# Reading a nanobody interface on a DUF1488 protein

The surface in question is mostly helical, with a short loop and the end of the chain alongside. It belongs to a DUF1488 domain-containing protein from Pseudomonadota, and it mixes arginines and other polar side chains with hydrophobic ones. Our binder is a nanobody (VHH).

Target sequence: MIDFPNHSRSYDQTRRAVRFWGHDSAIEASFFISEDALRRIQPNSRADESGFLNAFDRNRDLICAAAARIYVRGSRGSYDLVAANF

Starting nanobody: DVQLVESGGGLVQPGGSLRLSCVASGFIIGPFNIGWVRQAPGKGLEWVSDIRFRGKIYYADSVKGRFAISRDNAKNTLYLQMNRLKPEDTAVYYCARHSDFDPGSTVDDINIAGQGTQVTVSS

Co-folded model of the target and the binder:
Amino acid sequence: MIDFPNHSRSYDQTRRAVRFWGHDSAIEASFFISEDALRRIQPNSRADESGFLNAFDRNRDLICAAAARIYVRGSRGSYDLVAANF
Amino acid sequence: DVQLVESGGGLVQPGGSLRLSCVASGFIIGPFNIGWVRQAPGKGLEWVSDIRFRGKIYYADSVKGRFAISRDNAKNTLYLQMNRLKPEDTAVYYCARHSDFDPGSTVDDINIAGQGTQVTVSS
Repeated sequence: MIDFPNHSRSYDQTRRAVRFWGHDSAIEASFFISEDALRRIQPNSRADESGFLNAFDRNRDLICAAAARIYVRGSRGSYDLVAANF
Repeated sequence: DVQLVESGGGLVQPGGSLRLSCVASGFIIGPFNIGWVRQAPGKGLEWVSDIRFRGKIYYADSVKGRFAISRDNAKNTLYLQMNRLKPEDTAVYYCARHSDFDPGSTVDDINIAGQGTQVTVSS
């Protein structure tokens, strides 16, 4: 039963991904959605930080739903969403 | 590359039925908001129906009760069953994938659409 009340997100240049956070009771989990996944979600977005953040913001609810599907309580502190998830 | 391809349009008499198909490639349709919009001759795009990523289905009032949207995730295909067709249903019908939006109307958040399939309802 993870949810995503924290609307913050950031671009992680090293991972080439957008980071966002989910909450499962007292547990906070990090999620990273890759640039390739974001391009699949929003094909016409700019291929830079602002473009990836915009693609995330415009599709936040469906991305969070995908993150919830891969989440396993107690399994990991962080998770990766890749193009194959979309 | 991501692509949507519509088929199933044609000429039909008022009161008739057609079933439109939309095959997706380059992405899995289940995680997305996907649906149908249409464009009547000389008019702008009009939203018809969609199925949201959580599975909830919405219809425009003008088609509710006559049209049924569905999807087959195993075939990566979206359908629109159109019954009791009227002349005002004449349009090019496009399959479209949307960004997140409130249900019941947006042609502004389409991130991919097909080339369309013509439906003509005429005697």

Numbering runs sequentially along each chain and follows no antibody scheme. Every structure and outcome here is a computed view of the interface, and none is a laboratory measurement. Each round mutates the working design, the best nanobody so far, and is judged against it.

## The binder's first and third loops

Problem 1. The starting design has no reliable placement on the target, so we cannot say what its residues touch. H98W/S99K/D100A rewrites the beginning of its third loop, CDR3. Which tag fits: better, worse or tie?

Solution. Worse, by prediction. The variant has no dependable pose either, so contacts cannot explain the result.

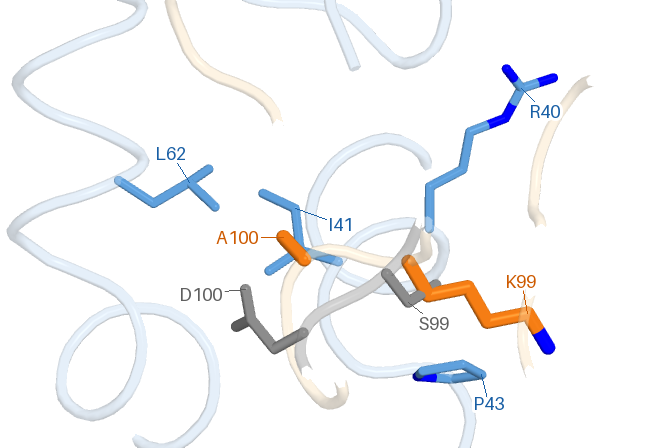
D100A and S99K near target Arg40, Ile41, Pro43 and Leu62, with the old binder laid onto the new pose; old side chains are gray, new ones orange and target residues blue. In every panel, a dashed line is a polar contact in that particular model; the text follows the consensus of the predictions, so the two can differ.

Problem 2. F32I trades an aromatic ring in the first loop, CDR1, for a branched aliphatic side chain. Does it cost us any binding?

Solution. Yes, predicted binding is lost. The ring may offer something isoleucine cannot, but with neither design placed reliably, that is a guess.

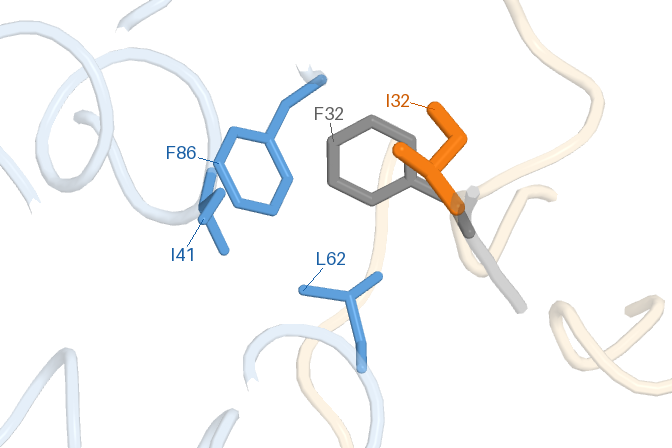
F32I with target Ile41, Leu62 and Phe86.

Problem 3. P31I/F32K/D100H removes a proline, a ring and a negative charge, none with known partners. Does binding drop?

Solution. Yes, it is predicted to drop. The pose remains uncertain, and no single mutation can take the blame.

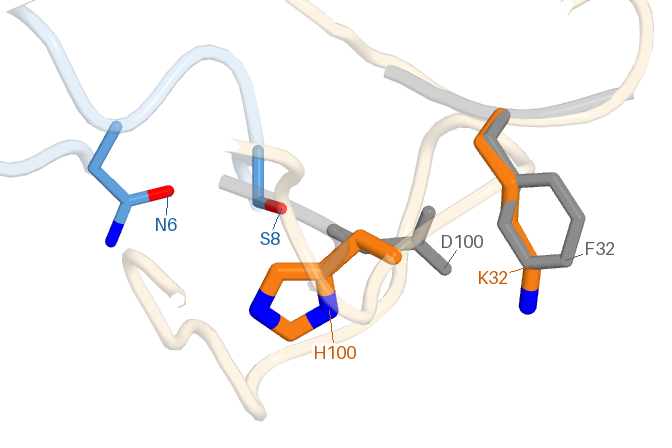
D100H and F32K near target Asn6 and Ser8, with the old binder laid onto the new pose.

Problem 4. P31F/N33E/D109Q puts a ring and an acid into CDR1 and takes an acid out of CDR3. How does it compare with the working design?

Solution. It probably underperforms. The model again settles on no trustworthy arrangement, leaving the cause open.

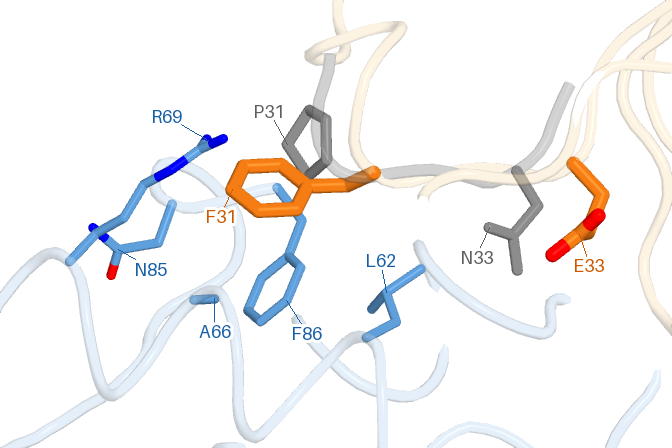
P31F and N33E with target Leu62, Ala66, Arg69, Asn85 and Phe86.

Problem 5. F27Y/D100I/N111S adds a hydroxyl to a ring, makes an acidic position hydrophobic and shortens a polar side chain. Is this a stronger or a weaker candidate?

Solution. Weaker, the prediction suggests, with no reliable contacts to say why. The starting sequence is still our working design.

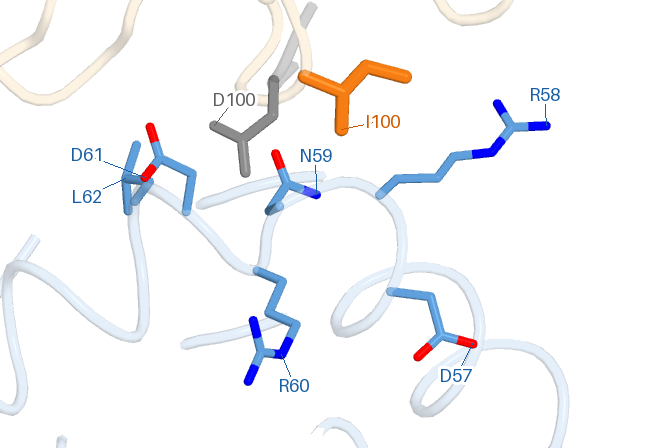
D100I beside the target stretch from Asp57 to Leu62.

Problem 6. P31Y replaces the CDR1 proline, whose partners are unknown, with tyrosine. Would you call it better, worse or a tie?

Solution. Far better in the prediction, and it becomes the working design. The nanobody now has a defined pose, with its Tyr31 resting against target Arg69, Asn85 and Phe86. A broad ring suits the flat faces of arginine and phenylalanine, and losing proline may also free the backbone. Phenylalanine here did not rescue round 4, but it came with other mutations.

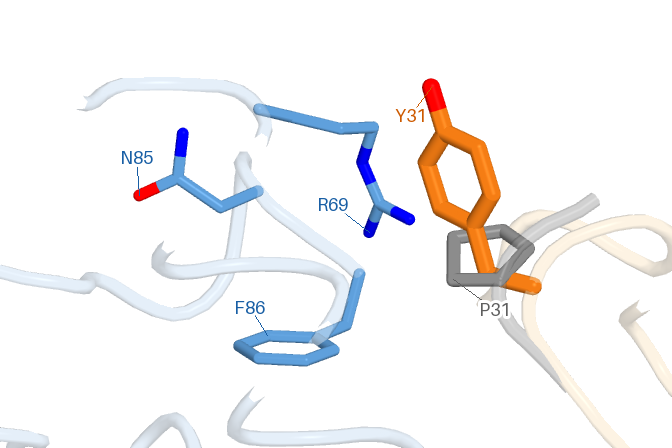
P31Y with target Arg69, Asn85 and Phe86.

## Around target Arg58 and Asp61

Problem 7. Binder Arg54, in the second loop, forms a salt bridge with target Asp61. R54K keeps the positive charge. Is there a price in binding?

Solution. Yes, modelled binding weakens. Lys54 finds no lasting partner, and binder Phe27 loses its contact with target Arg40. Lysine is shorter and lacks arginine's forked head, which may explain the missing bridge, though the distant loss could matter too.

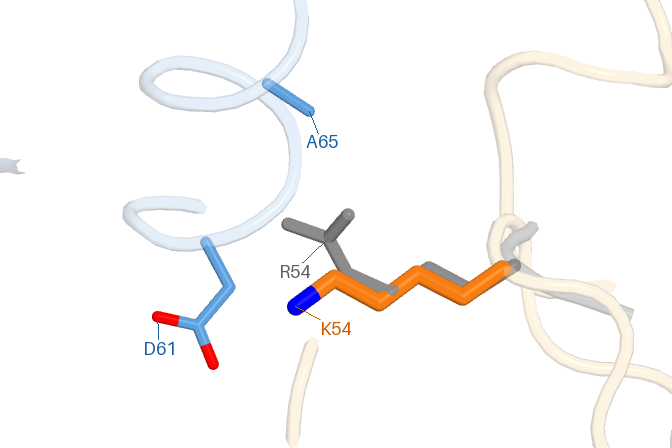
R54K with target Asp61 and Ala65.

Problem 8. R54S/D102N/S105G replaces the same bridging arginine, along with binder Asp102 and Ser105, which have no stable target contacts. Does binding fall?

Solution. No, predicted binding climbs, and all three mutations carry forward. None of the new residues holds the target steadily, and both the salt bridge and the hydrogen bond from binder Ser99 to target Gln42 disappear. The contacts do not explain the gain, but they show that the bridge is dispensable in this combination.

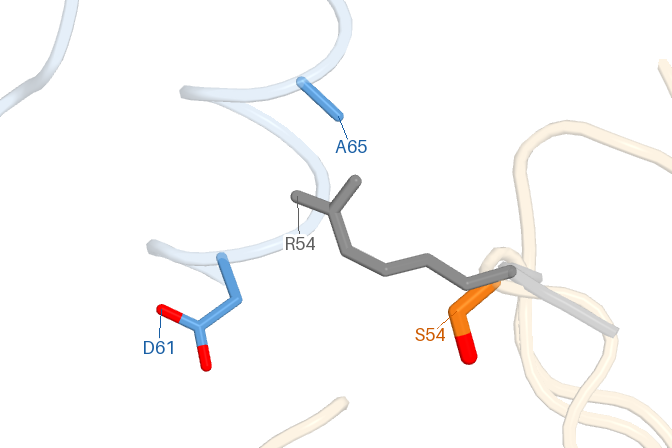
R54S with target Asp61 and Ala65.

Problem 9. Binder Phe101 shares a backbone hydrogen bond with target Arg58, while binder Gly104 has no regular partner. How does F101G/G104P measure up to the working design?

Solution. It probably outperforms it, according to the model, and we keep both mutations. Gly101 only grazes target Arg58, and Pro104 makes no steady contact. Binder Ser99 regains its bond to target Gln42, while binder Asp109 loses a salt bridge to target Arg58. A flexible glycine and a restrictive proline may together favor a better loop shape.

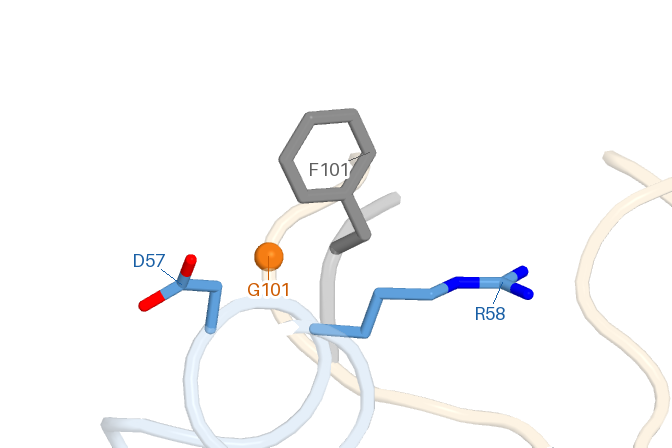
F101G with target Asp57 and Arg58.

## The flanks of CDR3

Problem 10. Binder Asn111 hydrogen-bonds to the backbone of target Ile41, and binder Ile34 has no consistent target contact. Would I34V/N111Q be a stronger or a weaker candidate?

Solution. Much weaker, it seems from the prediction. Gln111 keeps the bond and adds others to target Gln42 and Asn59. Binder Tyr31 and Asp109 also pick up target Phe86 and Arg58, respectively. However, binder Val2 leaves target Arg40 and Pro43, and binder Phe27 leaves Arg40 too. The longer amide or the smaller valine may shift how the nanobody sits, sacrificing packing that extra hydrogen bonds cannot replace.

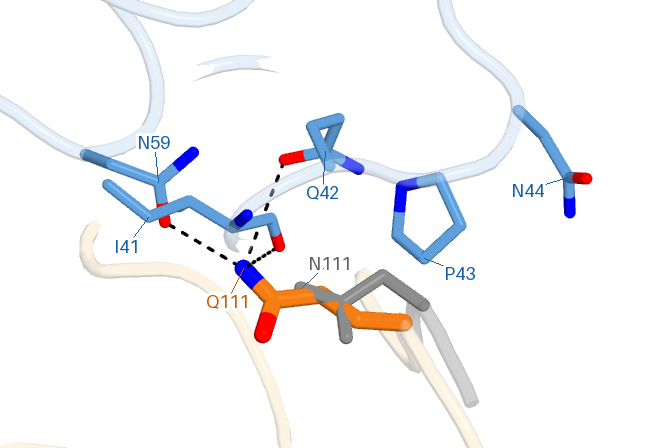
N111Q with target Ile41, Gln42, Pro43, Asn44 and Asn59.

Problem 11. Binder Asp100 lies against target Asn59, Asp61 and Leu62, shares a backbone bond with Arg58, and hydrogen-bonds to the backbone of Arg60, Asp61 and Leu62. It also sits near the like charge of Asp61. Is D100T better, worse or a tie?

Solution. Far worse, as computed. Thr100 bonds with target Arg58 and Asn59 but gives up the backbone from Arg60 to Leu62, and binder Val2 comes away from target Arg40 and Pro43. A carboxylate can accept hydrogen bonds from successive backbone NH groups, which probably outweighs the nearby repulsion.

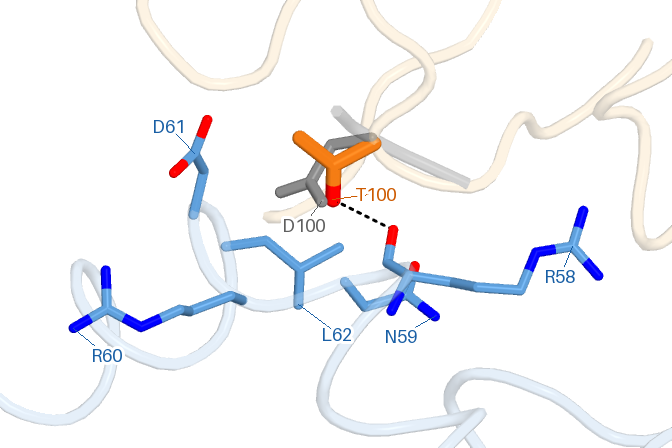
D100T beside the target stretch from Arg58 to Leu62.

Problem 12. Binder Ile110 only brushes target Asn44, while its neighbor Asn111 holds the backbone of target Ile41. Does I110H/N111T cost us anything?

Solution. Yes, a great deal of predicted binding. His110 settles against target Gln42, Asn44 and Arg58, binder Asp108 forms a salt bridge with that arginine, and binder Ile112 meets target Pro43. Thr111, however, has no steady contact. Losing the bond to Ile41 may matter, or the loop may be seated less well; the pair does not separate these possibilities.

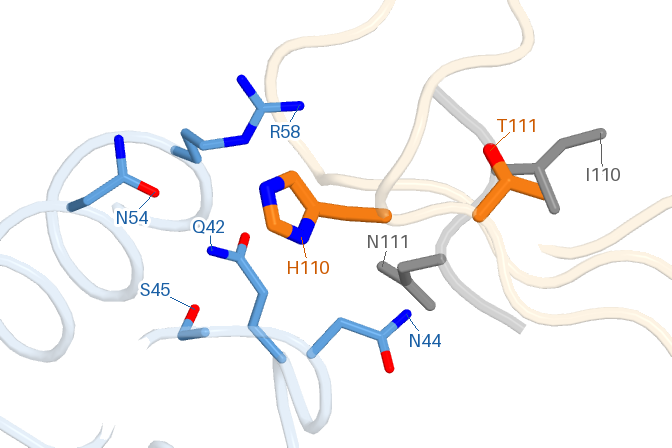
I110H and N111T near target Gln42, Asn44 and Arg58, with the old binder laid onto the new pose.

## CDR1, from target Arg40 to Phe86

Problem 13. The working design is still that of round 9, where binder Phe27 leans on target Arg40. Does binding drop with F27H?

Solution. Yes, the model expects a drop. His27 still lies against Arg40, and binder Tyr31 and Asp109 gain contacts with target Phe86 and Arg58, respectively, but binder Val2 loses target Pro43. A smaller, more polar ring probably supports this edge less well.

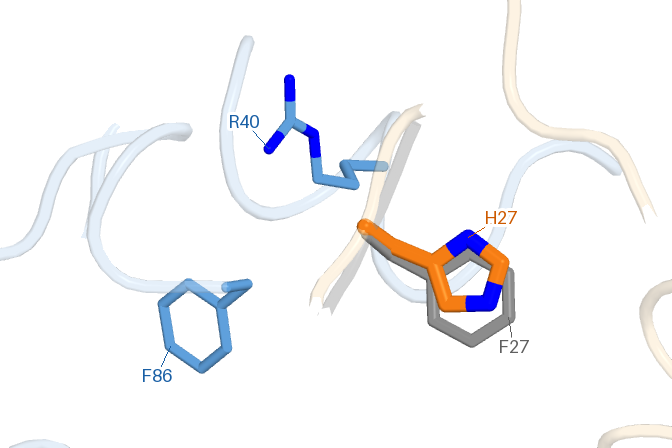
F27H with target Arg40 and Phe86.

Problem 14. Binder Tyr31 rests on target Arg69 and Asn85, whereas binder Ile29 and Ser54 lack steady partners. How does I29L/Y31N/S54K compare with the working design?

Solution. It probably falls short, by prediction. Asn31 hydrogen-bonds to target Arg69 and the backbone of Asn85, while Leu29 and Lys54 make no lasting contact. Binder Val2 loses target Arg40 and Pro43. Polar bonds may be a poor substitute for the ring's broad surface, although the other mutations could contribute.

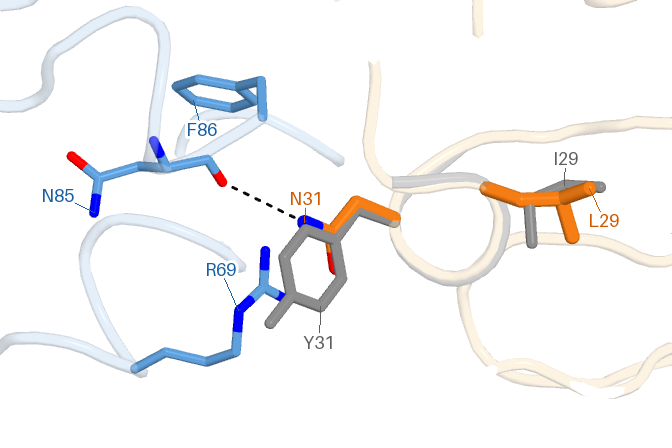
Y31N and I29L with target Arg69, Asn85 and Phe86.

Problem 15. Binder Ile28 presses against target Phe86 and shares a backbone bond with it. Binder Asp109 and Ile110 just graze target Arg58 and Asn44, respectively. Is I28V/D109N/I110F stronger or weaker?

Solution. Much weaker, the model suggests. Val28 keeps both interactions, Asn109 still grazes Arg58, and Phe110 has no stable partner. Binder Tyr31 even gains target Phe86. These modest contact changes do not account for so large a loss.

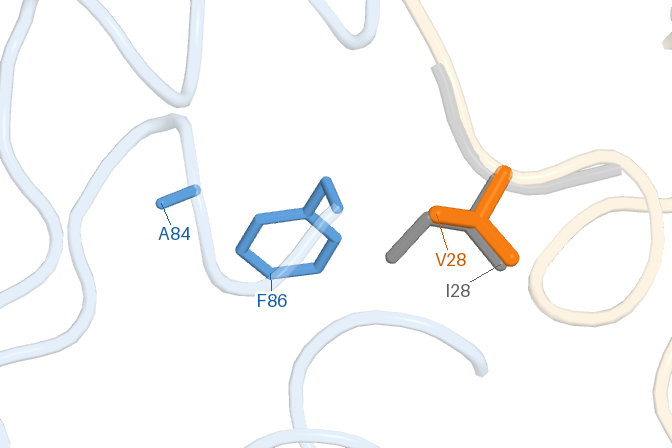
I28V with target Ala84 and Phe86.

Problem 16. The backbone of binder Gly26 bonds to target Arg40, binder Tyr31 covers target Arg69 and Asn85, and binder Asp100 grips the target from Arg58 to Leu62. Which tag suits G26D/Y31R/D100S: better, worse or tie?

Solution. The computed answer is worse. Asp26 preserves the backbone bond. Arg31 touches target Arg69 but brings positive charges together, and the Asn85 contact is gone. Ser100 bonds with target Arg58, Asn59 and Leu62 but misses Arg60 and Asp61. Both the repulsion and the incomplete grip are plausible causes.

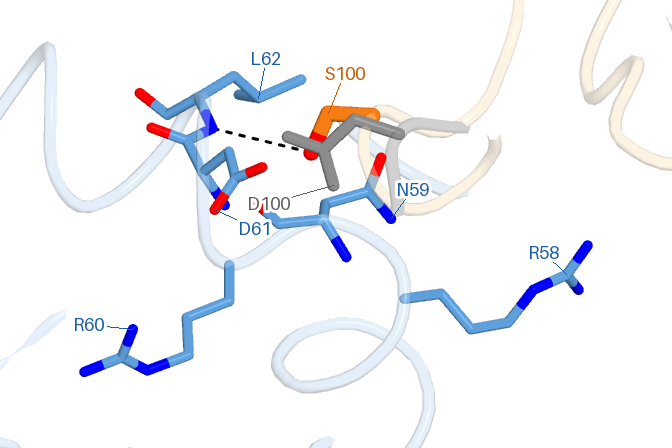
D100S beside the target stretch from Arg58 to Leu62.

Problem 17. Y31Q/S99L/D100Q changes that same tyrosine and aspartate, plus binder Ser99, which hydrogen-bonds to target Gln42. Do we give up any binding?

Solution. Yes, predicted binding falls sharply, and the nanobody can no longer be placed reliably. Removing the ring, the hydroxyl and the carboxylate together probably strips support from CDR1 and CDR3 at once.

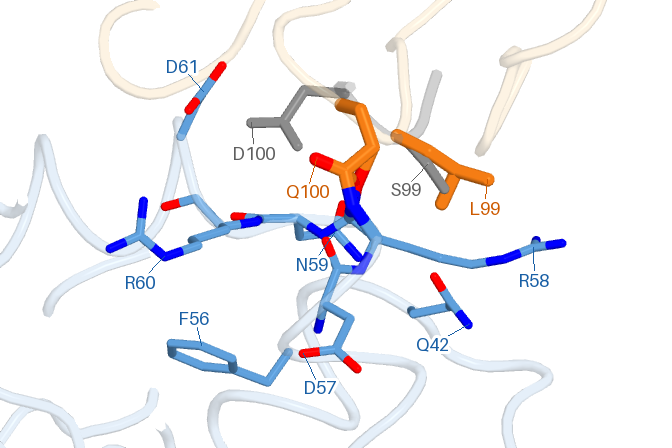
D100Q and S99L with target Gln42 and the stretch from Phe56 to Asp61.

Problem 18. I28A/Y31F shortens the binder side chain lying on target Phe86 and removes the hydroxyl from the ring on target Arg69 and Asn85. Does binding decline?

Solution. Yes, in the model it does. Ala28 keeps its backbone bond to Phe86 but loses the packing, while Phe31 touches Arg69, Asn85 and Phe86. The missing isoleucine bulk is the likelier cause, though a role for the hydroxyl cannot be excluded.

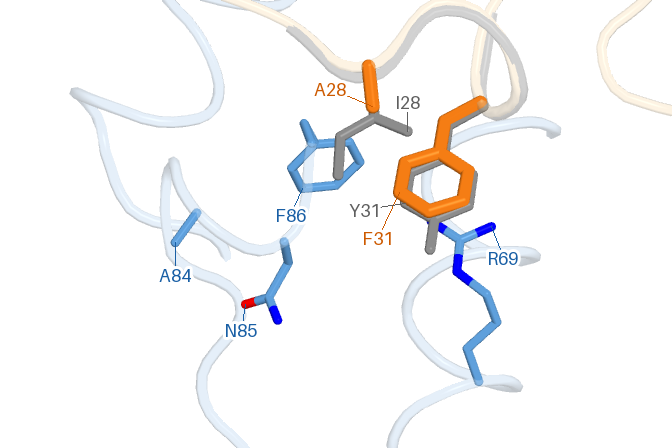
Y31F and I28A with target Arg69, Ala84, Asn85 and Phe86.

## The whole interface

The best design overall comes from round 9 and carries P31Y/R54S/F101G/D102N/G104P/S105G. It is predicted to be far better than the start, with a confidently modelled interface.

Final nanobody: DVQLVESGGGLVQPGGSLRLSCVASGFIIGYFNIGWVRQAPGKGLEWVSDIRFSGKIYYADSVKGRFAISRDNAKNTLYLQMNRLKPEDTAVYYCARHSDGNPPGTVDDINIAGQGTQVTVSS

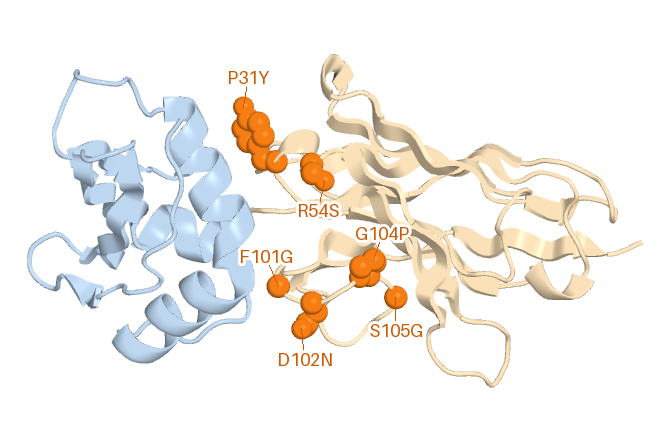
The final complex, with the target pale blue, the binder pale orange and side chains that differ from the start as orange spheres.

What, then, does this target want? In CDR1, the predictions favor aromatic and hydrophobic side chains. Tyrosine at binder position 31, against target Arg69 and Asn85, has the clearest support, and variants with asparagine, arginine or glutamine there all fare worse, though each carries other mutations. The models also favor phenylalanine at 27 against target Arg40 and, less certainly, isoleucine at 28 against target Phe86. Binder Phe32 covers target Ile41, Leu62 and Phe86, while the second loop's Phe53, never varied, covers target Asp61, Leu62 and Ala65.

Around CDR3, the predictions favor precisely placed polar groups. Foremost is aspartate at 100, bonded to the target backbone from Arg60 to Leu62 despite the nearby negative charge. Binder Ser99 reaches target Gln42, binder Asn111 the backbone of target Ile41, and binder Arg97 that of target Arg40 and Ile41. Binder Ser54, Gly101, Asn102, Pro104 and Gly105 are supported only in their combinations and make little direct contact.

The predictions argue against lysine at 54, against replacing Asp100, and against trading ring packing for extra polar contacts. They also favor leaving binder Val2 seated on target Arg40 and Pro43, since several poorer variants lose that packing even while gaining contacts elsewhere.